# Mutating a nanobody against RelE

The target is the bacterial mRNA-degrading endonuclease RelE: MSFEIIAIDEFQKELKKLLKKYPSLKEEIFQLGNSLMENPKQGKPIGKDCYKIRLQIKSKGKGKSSGGRIITHVFFSGQTVFLLTIYDKSEKENISEVRINELLKKLKI

The starting nanobody, numbered sequentially along its chain, is: QLQLVESGGGLVQAGGSMRLSCAASGSIGNYNMGWHRQAPGKQRELVAAILADLTIYDDSVKGRFTISRDNTKNTVYLQMNSLKVEDTAVYYCARSSGGAGSSEYWGQGTQVTVSS

The two are predicted to dock like this:
Amino acid sequence: MSFEIIAIDEFQKELKKLLKKYPSLKEEIFQLGNSLMENPKQGKPIGKDCYKIRLQIKSKGKGKSSGGRIITHVFFSGQTVFLLTIYDKSEKENISEVRINELLKKLKI
Amino acid sequence: QLQLVESGGGLVQAGGSMRLSCAASGSIGNYNMGWHRQAPGKQRELVAAILADLTIYDDSVKGRFTISRDNTKNTVYLQMNSLKVEDTAVYYCARSSGGAGSSEYWGQGTQVTVSS
Repeated sequence: MSFEIIAIDEFQKELKKLLKKYPSLKEEIFQLGNSLMENPKQGKPIGKDCYKIRLQIKSKGKGKSSGGRIITHVFFSGQTVFLLTIYDKSEKENISEVRINELLKKLKI
Repeated sequence: QLQLVESGGGLVQAGGSMRLSCAASGSIGNYNMGWHRQAPGKQRELVAAILADLTIYDDSVKGRFTISRDNTKNTVYLQMNSLKVEDTAVYYCARSSGGAGSSEYWGQGTQVTVSS
């Protein structure tokens, strides 16, 4: 049984910003969606059924330098993975627990 | 094993429209589906993707191209409007691999040629 993927407005807004700066990121997002349907608990658990997933951000296509982070929330009883936000680690060191809680309040569950 | 077959390509004048279809041999469900293109001498690049309620477009096609799907026909579409000569490429339908050990699936491609 596979999970449904929902990108909340914050994720879509932040993704649009990053895609203008890092066009290759669209390929990484394309690959991620199906992985999450089959394996919703990907990434580092960070509490409250949230996970932090590392993505490559490439300027030239060959570097494997880390750079992108996605925060997810897995709603197990509704079989849904929410994509909460995305950020560039080189521009933002961490996302605060306060901000994660704010994003969780926006979920329609 | 999933097979993807693209159709609808051909020759079109600049400013014209064309709709590509990608017929899948099995259910595409909620899978992340996309269109890539490869112009002569260039690397293949993602043009559009659809993941549930999220659509993603390359900036060069935003506002002109629309990806959609019809799960009852197991088909993904790419509506291309206001075509430009630089849109000339082979267009490939794909389902993303989904992670380690998963297979990605690609069609054989359909040629789109935009003449001035």

Every structure and outcome here is computed by prediction rather than measured.

## Asparagine 32 to valine, leucine 51 to tryptophan, arginine 95 to tyrosine

With one mutation in each CDR, is the binder predicted to hold on as well as before? No, less well, so the starting design remains the running best.

Val32 loses asparagine's hydrogen bond to the backbone of target Phe30. Trp51 reaches beyond target Ile5 to Ile29, Gly33 and Leu83, while Tyr95, like the arginine, only grazes RelE. Binder His36 also loses its hydrogen bond to target Glu27. The lost bonds may outweigh the added packing, but no single mutation can be blamed.

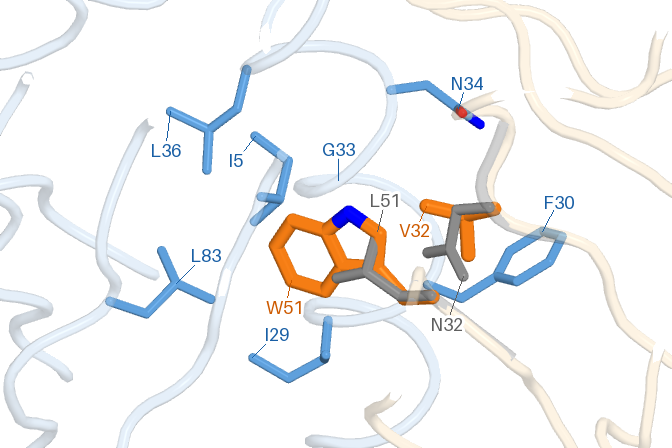
Asparagine 32 to valine and leucine 51 to tryptophan near target Ile5 and Phe30, with old side chains gray, new ones orange and target residues blue. Each close-up shows one of several predicted models, with close polar atoms joined by dashes; only those that persist from model to model count as bonds in the text.

## Serine 96 to tyrosine

Would you expect this CDR3 mutant to bind less or more avidly than the running best? Less avidly, by prediction.

Binder Ser96 packs against target Phe30 and Gln31 and hydrogen-bonds to Asn34 and the Phe30 backbone. The mutant cannot be placed reliably, but a phenol ring is probably too large for that niche.

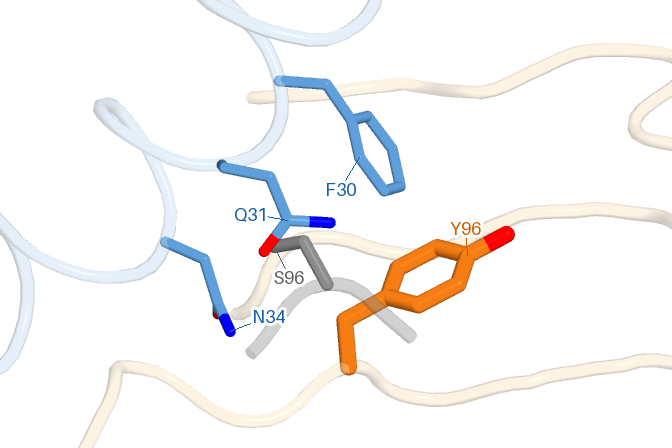
Serine 96 to tyrosine beside target Phe30, Gln31 and Asn34.

## Tyrosine 31 to isoleucine

How should this CDR1 mutant rank against the running best? Far below it in predicted binding.

Binder Tyr31 lies against target Asn34 and hydrogen-bonds to Glu38. Isoleucine offers neither ring nor hydroxyl, and without a dependable model of the complex we cannot tell which loss matters.

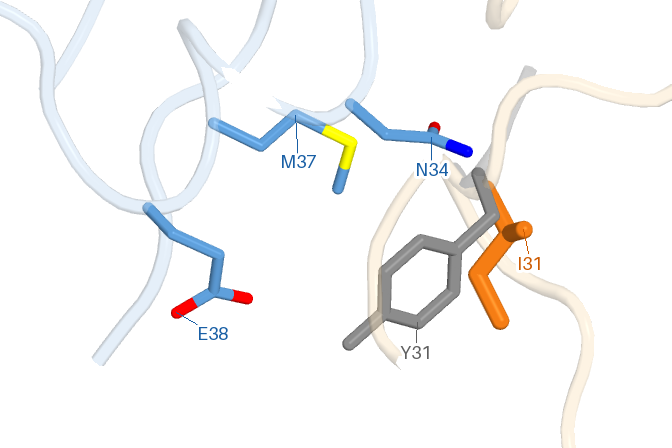
Tyrosine 31 to isoleucine, laid onto the earlier pose, near target Asn34, Met37 and Glu38.

## Asparagine 32 to aspartate, glycine 98 to glutamate

Weaker or stronger, with new acids in CDR1 and CDR3? Much weaker, the prediction says, with no clear binding position.

Aspartate cannot donate the hydrogen bond that binder Asn32 makes to the backbone of target Phe30. Binder Gly98 only brushes target Asn34 and Ser35. Either new charge might be repelled by target Glu38.

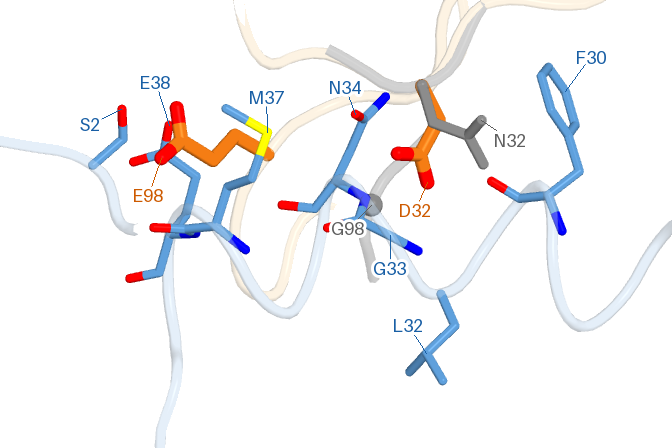
Asparagine 32 to aspartate and glycine 98 to glutamate, laid onto the earlier pose, near target Phe30, Asn34 and Glu38.

## Isoleucine 56 to valine

Does the binder hold on as well with one carbon fewer in CDR2? No, its predicted hold is weaker.

Binder Ile56 rests against target Leu15 and Ile29. The mutant's placement is uncertain, but valine may be too short to cover this hydrophobic patch.

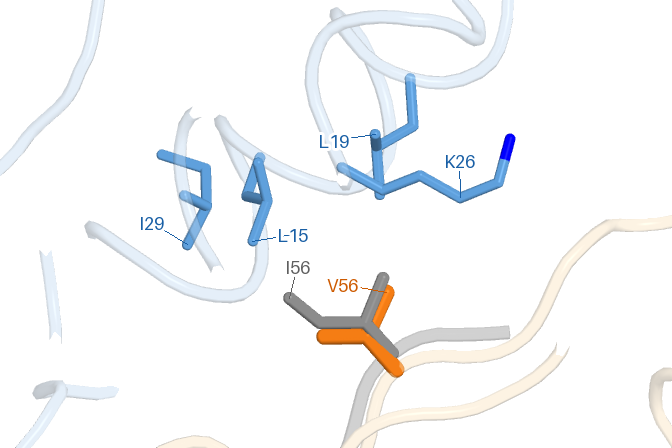
Isoleucine 56 to valine beside target Leu15 and Ile29.

## Tyrosine 31 to phenylalanine, leucine 54 to methionine

Does this CDR1 and CDR2 mutant bind less or more avidly? More avidly, as computed, and it becomes the running best.

Phe31 gives up the hydrogen bond to target Glu38 but keeps Asn34 and adds Met37, suggesting that the ring matters more than the hydroxyl. Flexible Met54 retains target Ala7 and Gln12 and extends to hydrophobic Phe11 and Leu15. Binder Asp53 also gains a hydrogen bond to the backbone of target Ala7. Either mutation could be responsible.

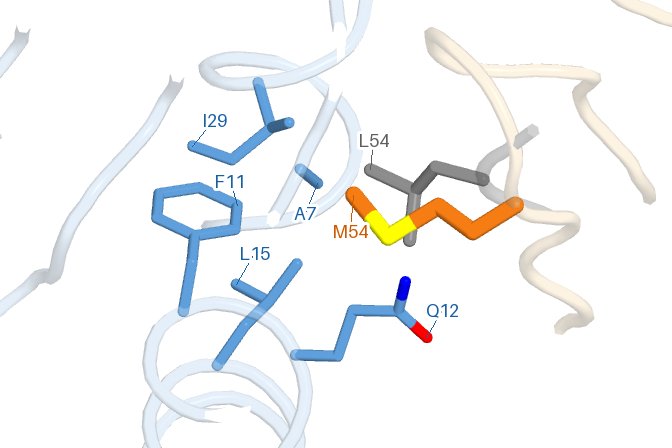
Leucine 54 to methionine among target Ala7, Phe11, Gln12 and Leu15.

## Glycine 34 to glutamate, glycine 98 to glutamine

Where would you rank this CDR1 and CDR3 mutant? Its predicted binding falls far below the running best.

Binder Gly34 scarcely meets target Phe30, and Gly98 skims target Asn34, Ser35 and Glu38. No convincing complex emerges, and such light contacts explain little. Perhaps the glycines supply room or backbone flexibility.

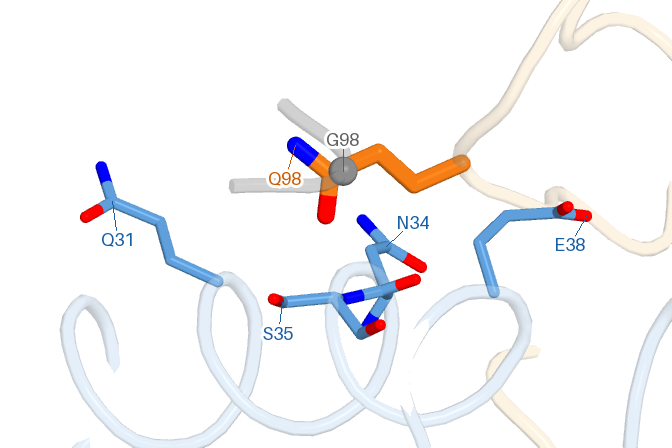
Glycine 98 to glutamine near target Asn34, Ser35 and Glu38.

## Aspartate 58 to threonine, serine 97 to arginine

Weaker or stronger, after these changes in CDR2 and CDR3? Predicted binding is far weaker, and the pose is unresolved.

Neutral threonine cannot keep binder Asp58's salt bridge with target Lys26. Binder Ser97 hydrogen-bonds through its backbone to target Gln31, an arrangement that bulky arginine might disturb.

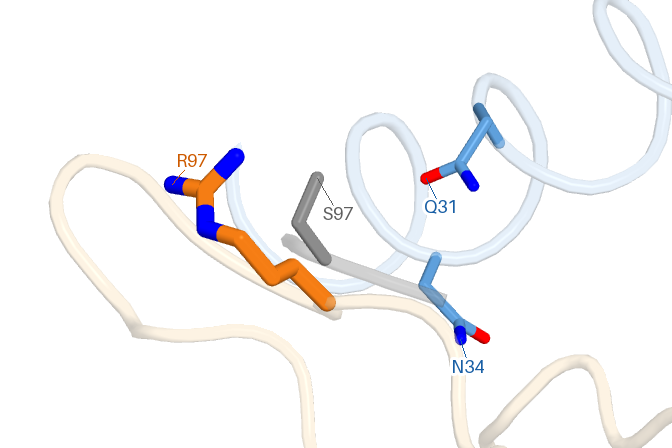
Serine 97 to arginine, laid onto the earlier pose, near target Gln31 and Asn34.

## Methionine 54 to isoleucine, glycine 98 to glutamine, serine 102 to tyrosine

Does this CDR2 and CDR3 mutant keep its grip? No, it is predicted to hold on far less well.

With no trustworthy structure, we reason from the old contacts. Branched Ile54 may miss methionine's reach to target Phe11 and Leu15, Tyr102 replaces a serine bonded to target Glu38, and Gln98 may crowd the loop near target Asn34.

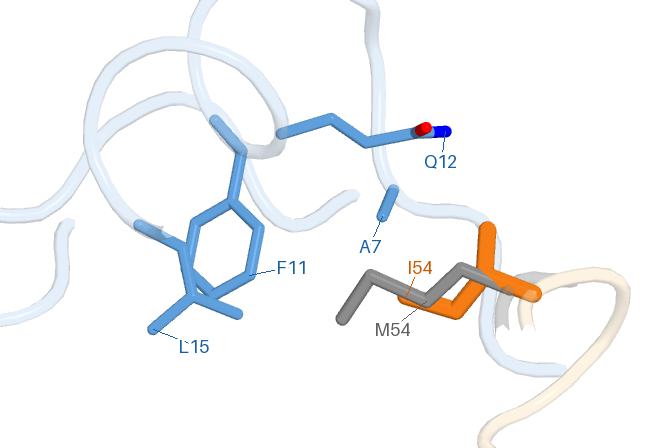
Methionine 54 to isoleucine, laid onto the earlier pose, near target Phe11 and Leu15.

## Asparagine 30 to histidine, serine 96 to leucine

Can you tell whether this CDR1 and CDR3 mutant binds less or more avidly? Much less avidly in the prediction, with no settled placement.

Binder Asn30 touches target Met37, where histidine may fit differently. Leu96 adds bulk and removes the hydroxyl where serine bonds to target Phe30 and Asn34, a plausible cost that this pair does not isolate.

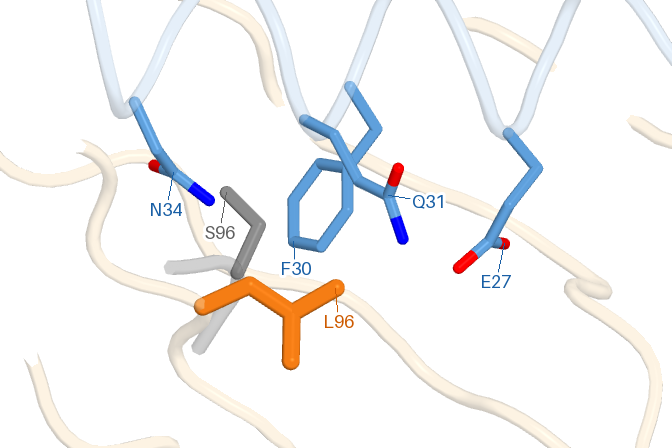
Serine 96 to leucine beside target Phe30, Gln31 and Asn34.

## Leucine 51 to arginine

How does this CDR2 mutant rank? Far below the running best in computed binding.

Binder Leu51 now sits against target Ile29 and Phe30. The mutant's pose is unreliable, but burying a long, charged side chain against these nonpolar residues is probably costly.

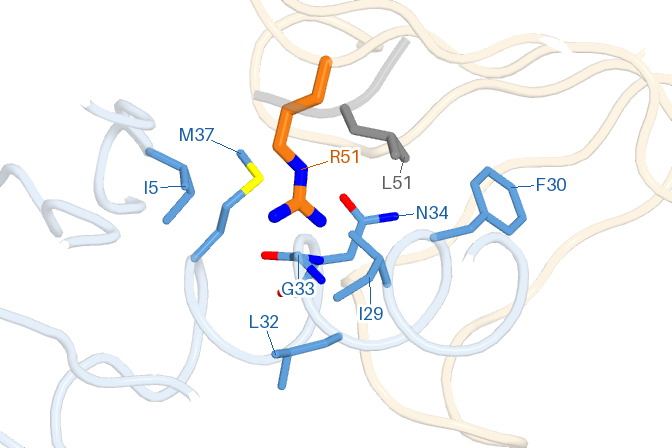
Leucine 51 to arginine, laid onto the earlier pose, near target Ile29 and Phe30.

## Serine 96 to asparagine

Weaker or stronger, with another polar residue at this CDR3 position? Weaker, as modelled.

Asn96 still touches target Phe30 but loses serine's hydrogen bonds and its contact with Gln31. The bonds from binder His36 to target Glu27 and binder Asp53 to target Ala7 also disappear. Polarity alone seems insufficient, and small size may matter more.

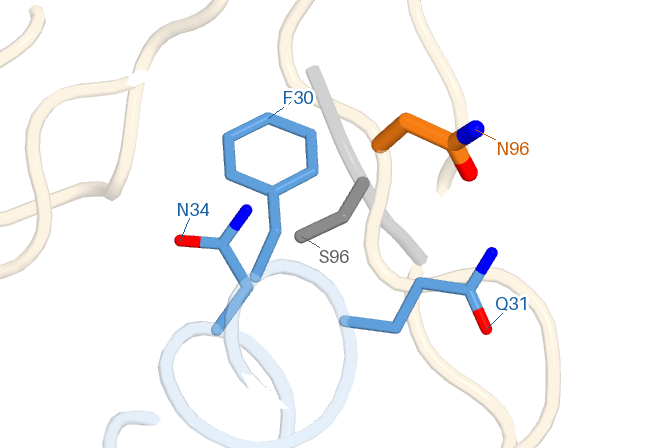
Serine 96 to asparagine beside target Phe30, Gln31 and Asn34.

## Asparagine 30 to glycine, asparagine 32 to proline, serine 102 to glycine

Is this CDR1 and CDR3 mutant expected to hold on as well as the running best? No, less well.

Gly30 keeps only a trace of the contact with target Met37. Pro32 packs against target Phe30, Gly33 and Met37 without asparagine's hydrogen bonds, and Gly102 drops the bond to target Glu38. Any of these losses could contribute.

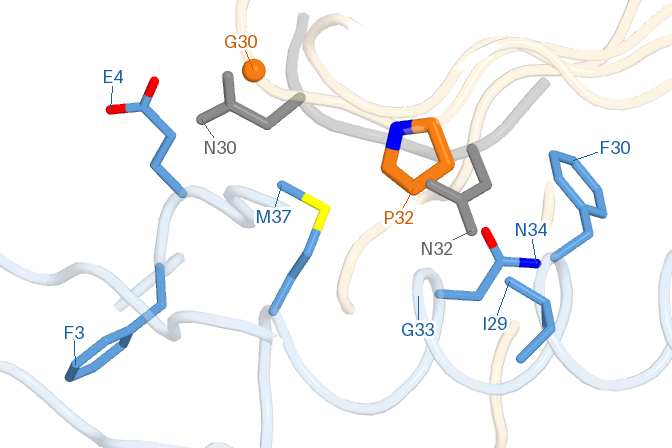
Asparagine 32 to proline and asparagine 30 to glycine near target Phe30, Gly33 and Met37.

## Asparagine 32 to proline, methionine 33 to valine, glycine 99 to serine

Will this combination in CDR1 and CDR3 bind less or more avidly? More avidly, by prediction, and all three mutations carry forward.

Pro32 trades asparagine's hydrogen bonds for packing along the target helix at Phe30, Gly33, Asn34 and Met37. Val33, like methionine, hardly meets target Phe30, and Ser99 has no lasting contact. Binder Arg95 gains a backbone hydrogen bond to target Asn34. Proline may stiffen the loop usefully, though the result evidently depends on the accompanying mutations.

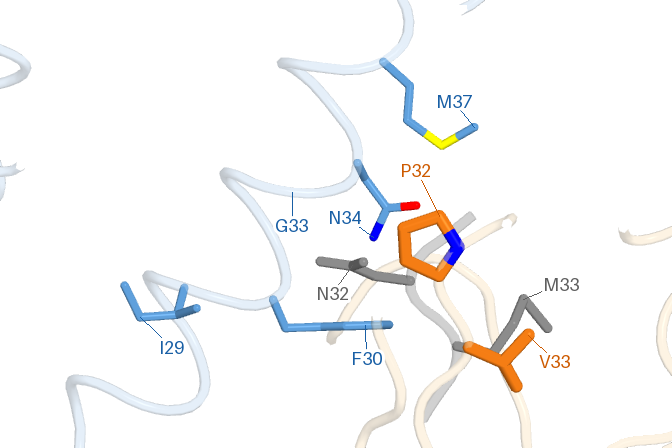
Asparagine 32 to proline and methionine 33 to valine near target Phe30, Gly33 and Asn34.

## Asparagine 30 to arginine, proline 32 to serine, glycine 34 to methionine

Where does this triple CDR1 mutant rank? Far below the running best in predicted binding, with no well-defined complex.

Arg30 replaces an asparagine now bonded to target Glu4, Ser32 removes the proline ring from the target helix, and Met34 adds bulk near target Phe30. Together they may reshape the loop.

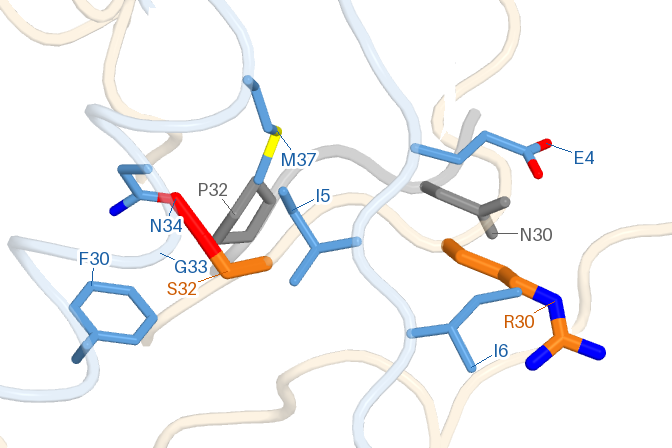
Proline 32 to serine and asparagine 30 to arginine near target Glu4, Phe30 and Met37.

## Aspartate 53 to asparagine, serine 96 to glycine, serine 102 to glycine

Weaker or stronger, with CDR2 losing a charge and CDR3 two hydroxyls? Stronger in the prediction, giving a new running best.

Unlike the aspartate, which by now has no stable contact, Asn53 packs against target Ala7 and hydrogen-bonds to its backbone. Both serines have already lost their bonds to RelE, so removing them probably costs little. The glycines lightly touch target Asn34 and may let the loop settle, though the three effects cannot be separated.

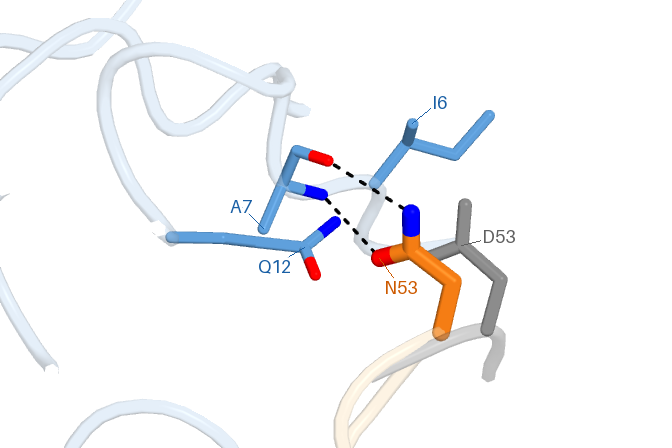
Aspartate 53 to asparagine beside target Ile6, Ala7 and Gln12.

## Leucine 51 to valine

Does the binder hold on as well with this shorter CDR2 side chain? Yes, it is predicted to hold even better, and valine stays.

Leucine contacts target Ile29 and Gly33, whereas valine contacts Ile29 and Phe30. Binder Pro32 gains packing with target Gly33, and binder Ile56 with target Ile29. A compact hydrophobic residue may let its neighbors move closer.

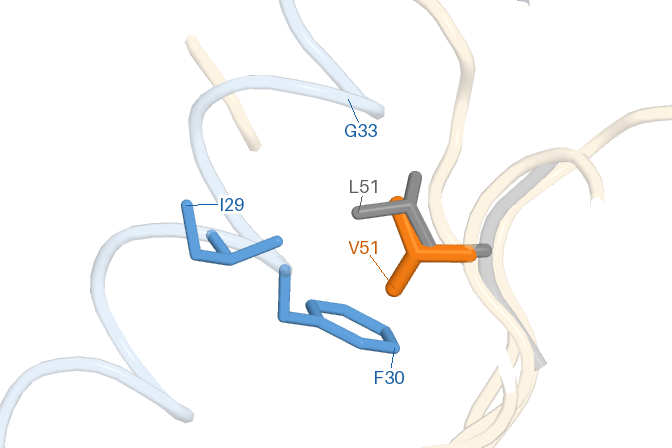
Leucine 51 to valine beside target Ile29, Phe30 and Gly33.

## What RelE wants from a binder

The best design overall, predicted to bind far better than the start, is: QLQLVESGGGLVQAGGSMRLSCAASGSIGNFPVGWHRQAPGKQRELVAAIVANMTIYDDSVKGRFTISRDNTKNTVYLQMNSLKVEDTAVYYCARGSGSAGGSEYWGQGTQVTVSS

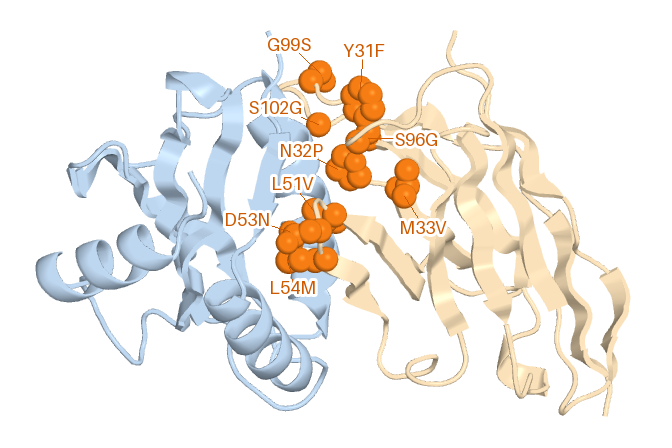
The final complex, with the target pale blue, the binder pale orange and side chains that differ from the start as orange spheres.

The predictions favor close nonpolar packing along the target helix from Ile29 to Met37, supplied by the binder's aromatic Phe31 and compact Pro32, Ala49 and Val51. Nearby, they favor hydrophobic reach: binder Met54 against target Ala7, Phe11 and Gln12, and binder Ile56 against target Lys26 and Ile29.

Polar contacts surround this patch. Binder Asp58 pairs with target Lys26, binder Asn53 bonds to the backbone of target Ala7, and a CDR3 rich in small residues offers its backbone to target Asn34 and Glu38.

In the binder, the predictions disfavor arginine at 51, isoleucine at 31, shortening Ile56 and enlarging position 96 beyond serine. They also lean toward keeping Gly34, Gly98 and Asp58, although that evidence comes only from combined mutations.